The target is the nucleoid-associated protein J4F46_00670, or possibly one domain of it: MNRQKRRQAKRQQGKQQSQSQAQAHQPLAMLQKVQEELESLTVEGSAGGGVVKVVITGKQTVESVEIAPEAIEDLEMLQDLITAAVNDGLTKSQELASEKIGALTGGMNIPGLT

The starting antibody Fv has these heavy (HC) and light (LC) chains, each numbered sequentially: VH: DVQLQESGPGLVKPSQSLSLTCSVTGYSVEDLAYWNWIRQFPGNKLEWMGYIRFGDRTKYNPSLKNRVSITRDTSKNQFFLKLNSVTAEDTARYYCTRTFLFKRYWGQGTLVTVSA VL: DIVMTQSQKFMSTSVGDRVSITCKASQNRKIIVAWYQQKPGQSPKLLIYSVSKRYTGVPDRFTGSGSGTDFTLTINNMKSEDLADYFCQQSSKGPFTFGAGTKLELK

Predicted structure:
Amino acid sequence: MNRQKRRQAKRQQGKQQSQSQAQAHQPLAMLQKVQEELESLTVEGSAGGGVVKVVITGKQTVESVEIAPEAIEDLEMLQDLITAAVNDGLTKSQELASEKIGALTGGMNIPGLT
Amino acid sequence: DVQLQESGPGLVKPSQSLSLTCSVTGYSVEDLAYWNWIRQFPGNKLEWMGYIRFGDRTKYNPSLKNRVSITRDTSKNQFFLKLNSVTAEDTARYYCTRTFLFKRYWGQGTLVTVSA
Amino acid sequence: DIVMTQSQKFMSTSVGDRVSITCKASQNRKIIVAWYQQKPGQSPKLLIYSVSKRYTGVPDRFTGSGSGTDFTLTINNMKSEDLADYFCQQSSKGPFTFGAGTKLELK
């Protein structure tokens, strides 16, 4: 008789701890899913009317660079164009991430997320 | 409607400084371009003097180093040439130009005479 | 500095002729050359960039060629409106120097 009651109490305690840990982890799991989604989403940065284009993920990783052939003959201008295109793409990537996180949180400010 | 227009004194005395202004419409002087000064001497020889570009970076013809400076005022959408210690050999038509890759825009030029 | 030499100051020609204007660079490196046309009272106008590429609106009769130190602007089927001064410019390394020019004249 005492052995069975002790086993039932142990099972109930394990279920209650499992539910409390699941409820505490739900906001983290949603943020992790948004972060994974951002890795697959892209924006395009550009400069010089499209002379340099970069594709940047929502996680601010550069995926590709396209350079018009006429730009490769002028190294100084090309460096300026690349810098401007990357910065344009990074700004758009940050805006994309803010939009996705803001939509998920309903506008709540989550520390350390932005 | 890109337009570059040179302005400044047409007569400068030897040993003084020549100062010219380029007024720009249709583009910002902050744009990714080279903003050049080029002069044409009597007898038609052309000389690139220097440029200012993005980030206020400049490059000058070494034959003019120590005498030339190029600056800009983004609030007025203008860029400037200053040439110090002028002599009669600096008498020329001065052009301001915009270079972006294969595109070229030239002002009409302004004649500057250096004479006592 | 890279000196650009146009050895002919004047060239006499006739309408319909094929005209070749030469430009030599003083250094053997990757030289990128532009060609300009200038008519009296006007600013120079770009004809050719990157050695051989025609600028927008430039007629097909203008061709650029060359490599190493030797560059040529060729006018096929010369027309009276082509009478002008012609300048080469290198754009590879500062200072971006010009040739002294070649004036194209009627015979």

All structures and binding changes described here come from computational prediction, and none has been measured in the lab.

## Variant 1: HC F100S

HC F100S is predicted to weaken binding. HC Phe100, in CDR-H3, rests against Met77 and Leu81 on a target helix. With serine there, the complex can no longer be modelled reliably. A small polar side chain probably cannot cover this hydrophobic patch as the ring does. The starting Fv remains the working design.

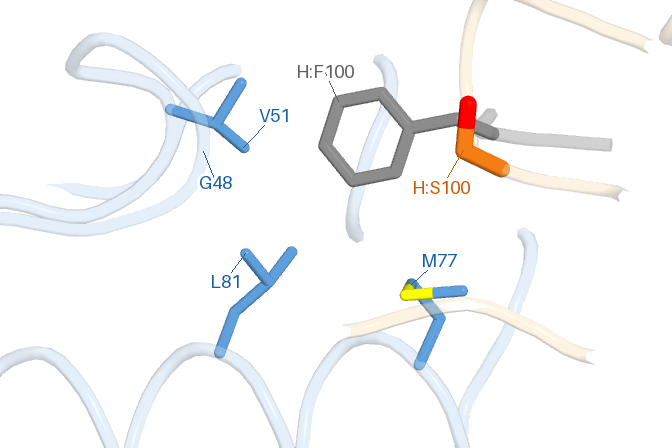
HC F100S near Gly48, Val51, Met77 and Leu81, with the old side chain in gray, the new one in orange and target residues in blue. Here and below, any dashes link polar atoms that lie close in one sampled model; a bond that most other predictions lack is treated as absent in the text.

## Variant 2: HC T99V

HC T99V leaves computed binding about the same. This CDR-H3 position only grazes target Met77, whether it holds threonine or the similarly shaped valine. The hydroxyl appears to contribute little, and the edit is not kept.

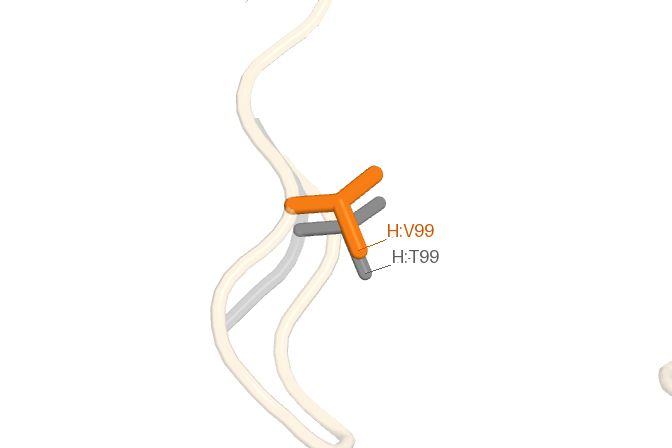
HC T99V, with no target residue close enough to be drawn.

## Variant 3: HC Y34D

With HC Y34D, computed binding goes down. HC Tyr34, in CDR-H1, lies against target Asp74 and Met77, hydrogen bonding to Asp74 and to the Met77 backbone. The aspartate variant has no dependable placement on the target. Losing the ring and bringing a negative charge toward Asp74 may both hurt, so tyrosine stays.

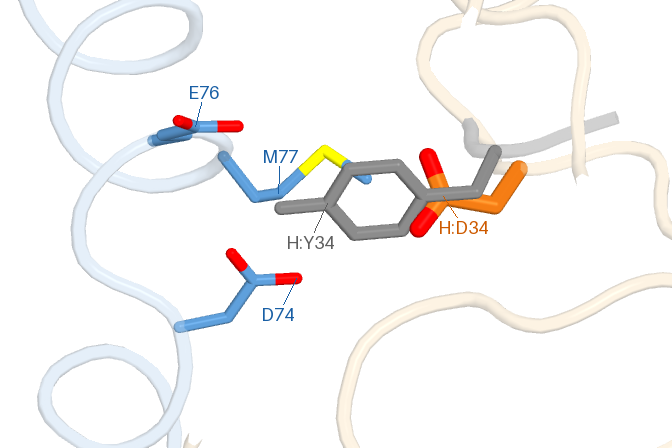
HC Y34D beside target Asp74, Glu76 and Met77.

## Variant 4: HC F100V

HC F100V is predicted to destabilize the complex severely. As with serine, the model cannot settle on a binding arrangement. Valine is nonpolar, so hydrophobicity alone seems insufficient: spanning target Met77 and Leu81 probably takes the reach and broad face of HC Phe100, which is retained.

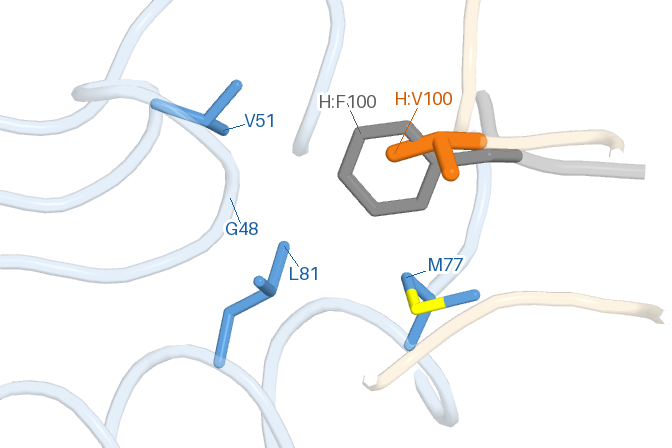
HC F100V near target Gly48, Val51, Met77 and Leu81.

## Variant 5: LC I32K

The predicted effect of LC I32K is neutral. LC Ile32, in CDR-L1, leans on Glu73 in a target loop. Lysine preserves that contact and adds a hydrogen bond to the Glu73 backbone, but forms no salt bridge. An extra hydrogen bond need not be a net gain, and the working design keeps isoleucine.

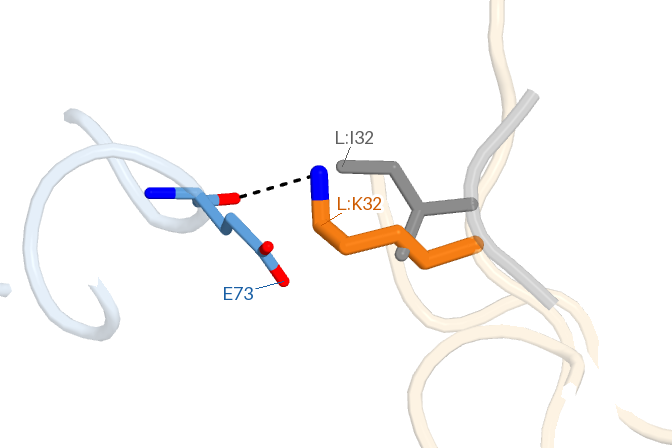
LC I32K next to target Glu73.

## Variant 6: HC F100G and LC S50T

Together, HC F100G and LC S50T rank far lower. Glycine removes the ring that covers target Met77 and Leu81, while threonine alters the CDR-L2 serine that hydrogen bonds to target Glu73. No trustworthy complex emerges. The earlier HC Phe100 edits make glycine the likely culprit, but the threonine's share is unknown. Both are discarded.

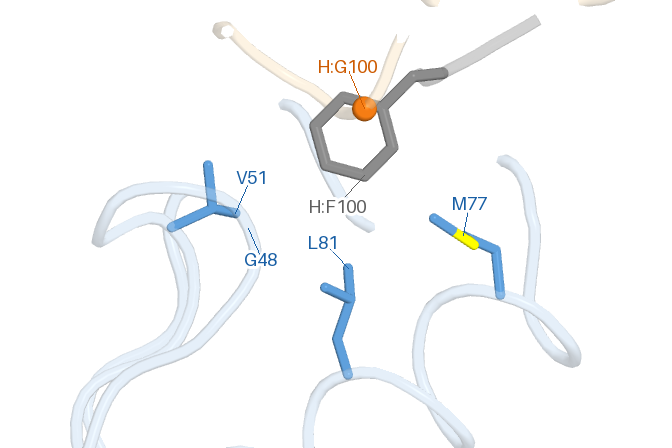
HC F100G near target Gly48, Val51, Met77 and Leu81.

## Variant 7: HC F102A and LC G94K

The pair HC F102A and LC G94K is predicted to strengthen binding. In CDR-L3, LC Gly94 has no lasting contact with the target, whereas lysine forms a salt bridge with target Glu76. In CDR-H3, alanine gives up the contact of HC Phe102 with target Glu70, and neighboring HC Leu101 takes it up.

A new positive charge suits this acidic surface, but neither edit is tested alone, so the credit cannot be divided. Both enter the working design.

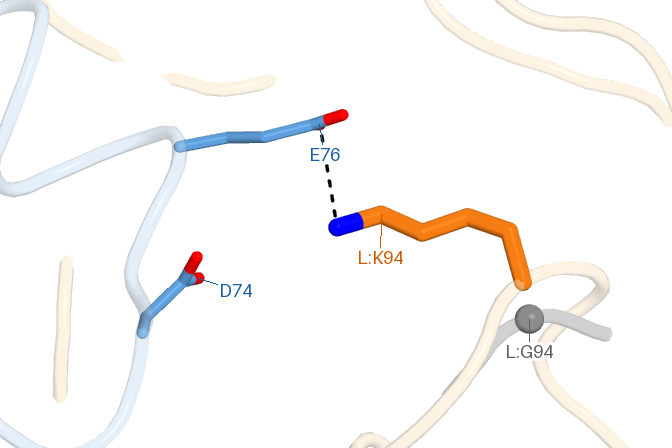
LC G94K near target Asp74 and Glu76.

## Variant 8: HC L32R

HC L32R ranks lower than the updated working design. Like leucine, arginine at this CDR-H1 position touches target Asp80, Leu81 and Ala84, yet it makes no salt bridge with Asp80. HC Arg57 gains one instead. Meanwhile, HC Tyr34 loses its hydrogen bond to the target Met77 backbone, HC Phe54 its contact with target Asp80, and HC Lys59 its salt bridge with target Glu76.

The long, charged side chain seems to disturb its neighbors, and it is not adopted.

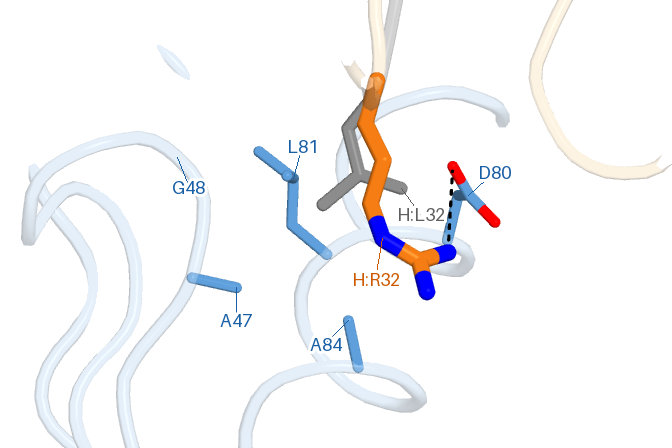
HC L32R among target Ala47, Gly48, Asp80, Leu81 and Ala84.

## Variant 9: HC T99H and LC K53H

Combining HC T99H with LC K53H makes little difference to computed binding. HC His99 brushes target Met77 just as threonine does. In CDR-L2, LC His53 loses the faint contact that lysine has with target Glu73. Both positions appear peripheral, and neither edit is carried forward.

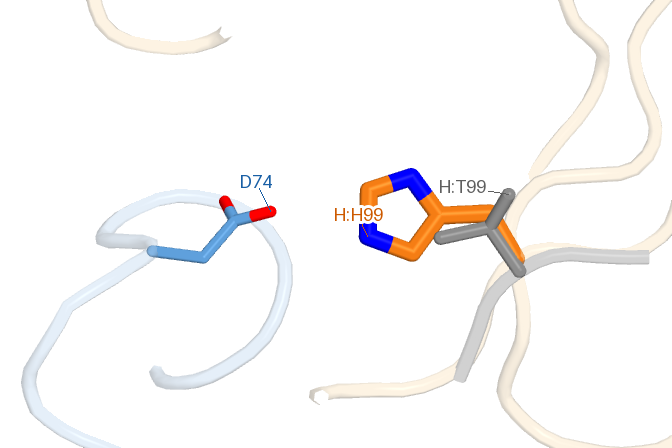
HC T99H near target Asp74.

## Variant 10: HC L32F and HC Y34E

Computed binding drops sharply with HC L32F and HC Y34E. HC Phe32 meets the same target residues as leucine, and HC Arg57 again pairs with target Asp80. HC Glu34 still touches target Met77, but loses the tyrosine's hydrogen bonds and puts a negative charge close to target Asp74.

Repulsion is a plausible cause, consistent with HC Y34D, though the bulkier HC Phe32 may contribute. The working design takes neither edit.

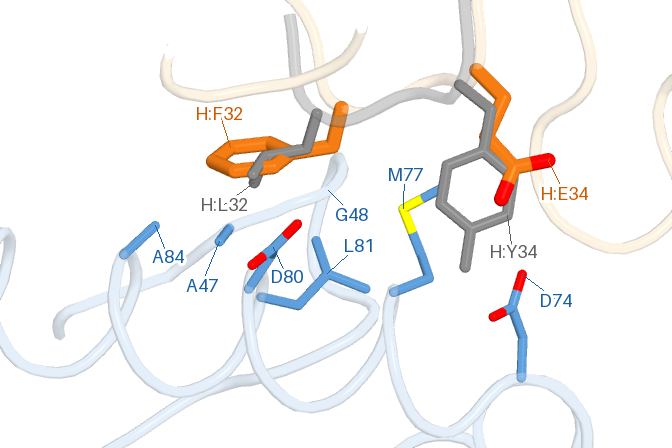
HC L32F and HC Y34E with target residues including Asp74, Met77, Asp80, Leu81 and Ala84.

## Variant 11: LC I32L

LC I32L ranks about level with the working design. Leucine sits against target Glu73 as isoleucine does, and HC Leu101 slips away from target Glu70 at no evident cost. Given the lysine result too, LC position 32 seems tolerant of different side chains. Isoleucine stays.

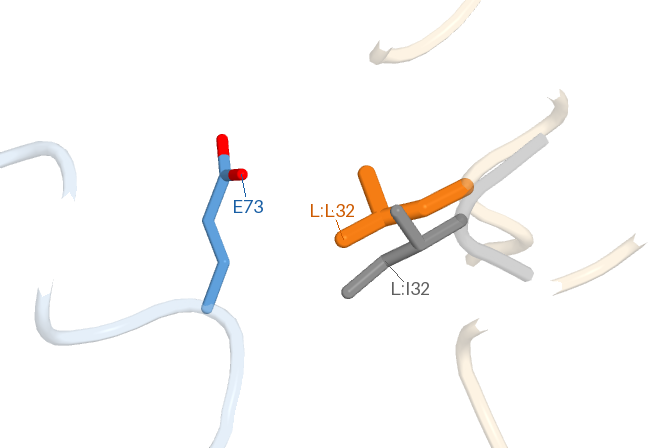
LC I32L next to target Glu73.

## Variant 12: HC Y51G and HC L101I

For HC Y51G with HC L101I, the predicted effect is negative. Glycine removes the CDR-H2 tyrosine and its hydrogen bond to target Glu76. Isoleucine preserves the contacts of HC Leu101 with target Val51, Glu70 and Ala71. The missing tyrosine is the more visible loss, although the altered branching at HC position 101 could also matter. Both edits are dropped.

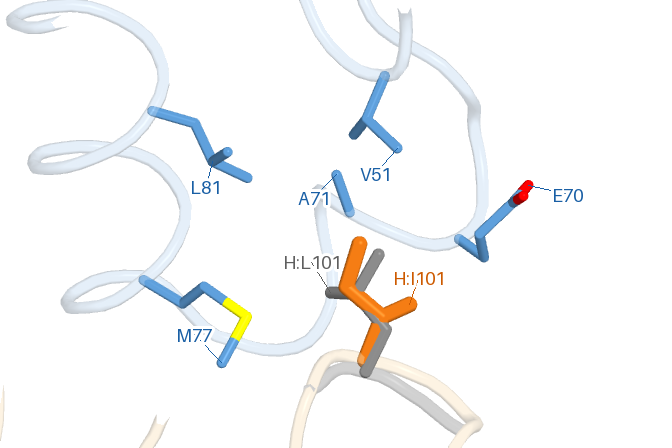
HC L101I near target Val51, Glu70, Ala71, Met77 and Leu81.

## Variant 13: HC G55L

HC G55L is predicted to stabilize the complex. Neither glycine nor leucine at this CDR-H2 position makes a persistent target contact. Elsewhere, HC Leu101 gains contact with target Met77, and HC Leu32 loses contact with target Ala84. Replacing a flexible glycine may shift or stiffen the loop, but the contacts offer no clear explanation. The edit joins the working design.

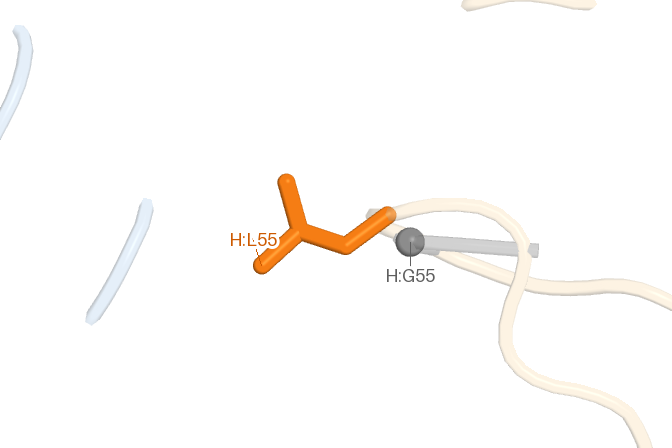
HC G55L, with no target residue near enough to be shown.

## Variant 14: LC I31T

Computed binding holds steady with LC I31T. This CDR-L1 position does not consistently touch the target as either isoleucine or threonine, which may be why the added polarity matters so little. The working design is unchanged.

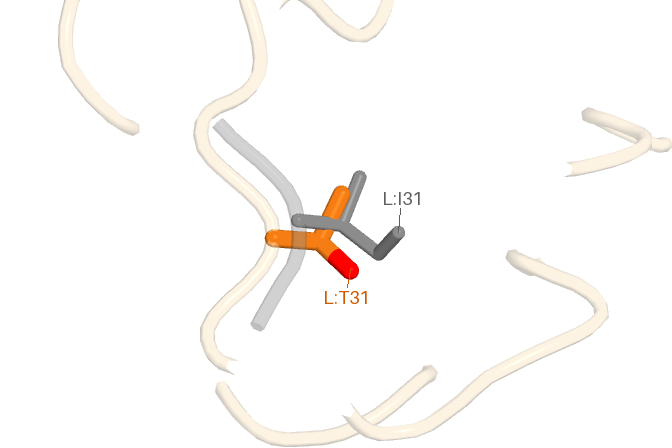
LC I31T, with no target residue within drawing range.

## Variant 15: HC Y34F

HC Y34F has no appreciable predicted effect. Without the hydroxyl, the hydrogen bonds to target Asp74 and the Met77 backbone vanish, but the ring still lies against both residues and also touches Glu76. HC Arg53 gains a salt bridge with target Glu76, while HC Leu101 loses contact with target Met77.

Set beside the acidic replacements, this suggests that an uncharged ring matters more here than its hydrogen bonds, although the new salt bridge could be compensating. Tyrosine is retained.

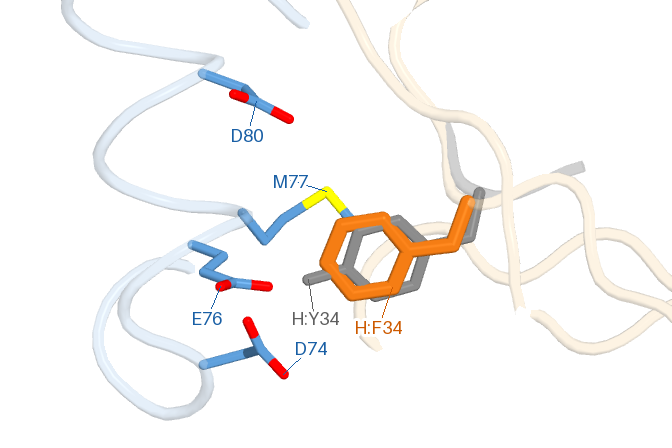
HC Y34F beside target Asp74, Glu76, Met77 and Asp80.

## Variant 16: HC L101N

HC L101N is predicted to weaken binding greatly. HC Leu101, in CDR-H3, nestles against target Val51, Ala71 and Met77, and with asparagine the binder's position becomes uncertain. The two side chains are similar in size, so polarity is the likely problem: these nonpolar neighbors offer an amide little to replace its hydrogen bonds with water. Leucine stays.

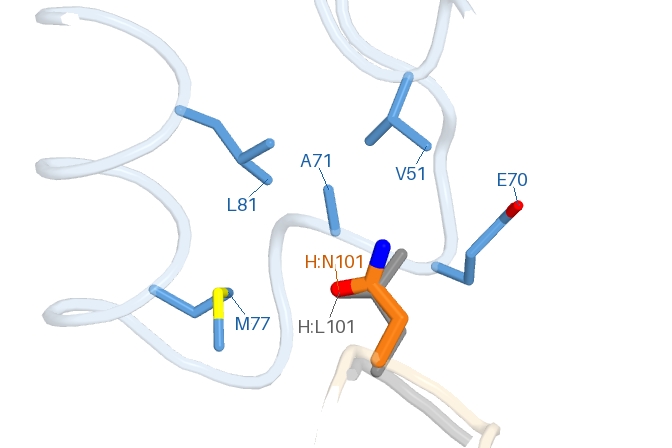
HC L101N near target Val51, Glu70, Ala71, Met77 and Leu81.

## Variant 17: HC R53F

HC R53F ranks much lower. HC Arg53, in CDR-H2, runs alongside target Glu76 and forms a salt bridge with target Asp80. Phenylalanine touches target Met77 and Asp80 but cannot pair with a charge, and HC Phe54 loses contact with target Thr83. HC Arg57 forms a salt bridge with Asp80, apparently without making up the loss. This acidic spot seems to need a positive charge at HC position 53, so arginine remains.

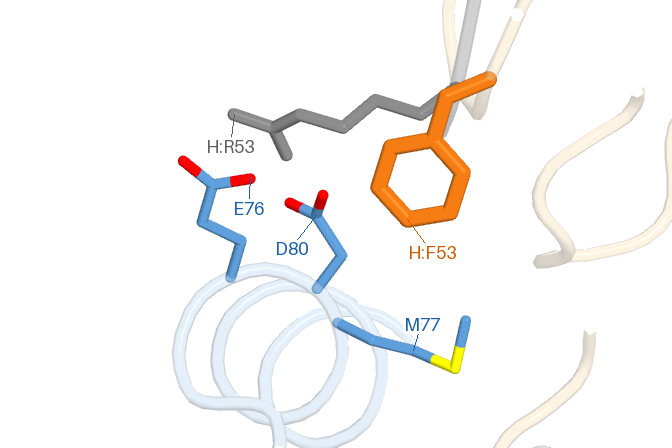
HC R53F facing target Glu76, Met77 and Asp80.

## Variant 18: HC L32V

With HC L32V, computed binding goes up. Valine touches target Asp80 and Leu81, just as leucine does, so the contacts alone do not explain the gain. A compact side chain may fit more easily against the helix, which would agree with the lower ranks of the arginine variant and, less directly, the one containing phenylalanine here. The edit is kept.

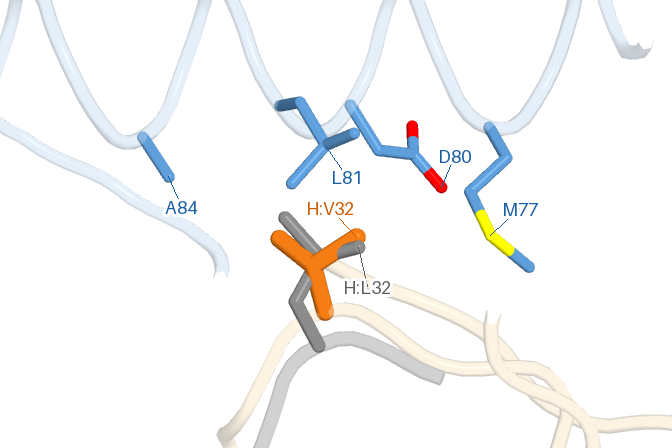
HC L32V near target Met77, Asp80, Leu81 and Ala84.

## The resulting design

The best design carries HC L32V, HC G55L, HC F102A and LC G94K. It ranks far higher than the starting Fv, and its interface is predicted with confidence.

Its sequence is: VH: DVQLQESGPGLVKPSQSLSLTCSVTGYSVEDVAYWNWIRQFPGNKLEWMGYIRFLDRTKYNPSLKNRVSITRDTSKNQFFLKLNSVTAEDTARYYCTRTFLAKRYWGQGTLVTVSA VL: DIVMTQSQKFMSTSVGDRVSITCKASQNRKIIVAWYQQKPGQSPKLLIYSVSKRYTGVPDRFTGSGSGTDFTLTINNMKSEDLADYFCQQSSKKPFTFGAGTKLELK

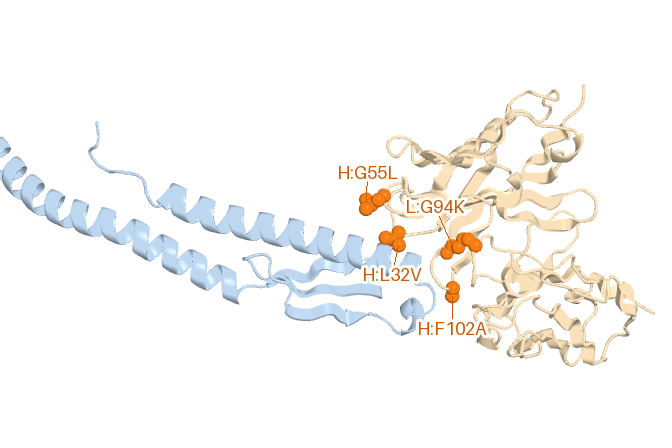
The whole final complex, with the target in pale blue, the binder in pale orange and the side chains that differ from the start as orange spheres.

## What the predictions favor

The target offers a hydrophobic patch bordered by acidic residues. On the patch, the predictions favor a large aromatic at HC position 100, covering target Gly48, Met77 and Leu81, and a nonpolar side chain such as leucine at HC position 101, against target Val51, Ala71 and Met77. Compact valine does best among the residues tried at HC position 32, next to target Asp80 and Leu81. HC position 34 suits tyrosine or phenylalanine, lying against target Asp74 and Met77.

Along the acidic border, the predictions favor positive charges and hydrogen bond donors. HC Arg53 pairs with target Asp80, with HC Phe54 resting on the helix nearby. Target Glu76 takes salt bridges from HC Lys59 and LC Lys94 and a hydrogen bond from HC Tyr51, though none of these is tested alone. LC Ser50 and the tolerant LC position 32 meet target Glu73. HC Leu55 is also favored, despite making no steady contact.

The changes to avoid are small side chains at HC position 100, a polar one at HC position 101, an acid at HC position 34 and loss of the charge at HC position 53. Positive charge is favored only where it fits: lysine at LC position 32 brings no predicted gain, and arginine at HC position 32 lowers computed binding.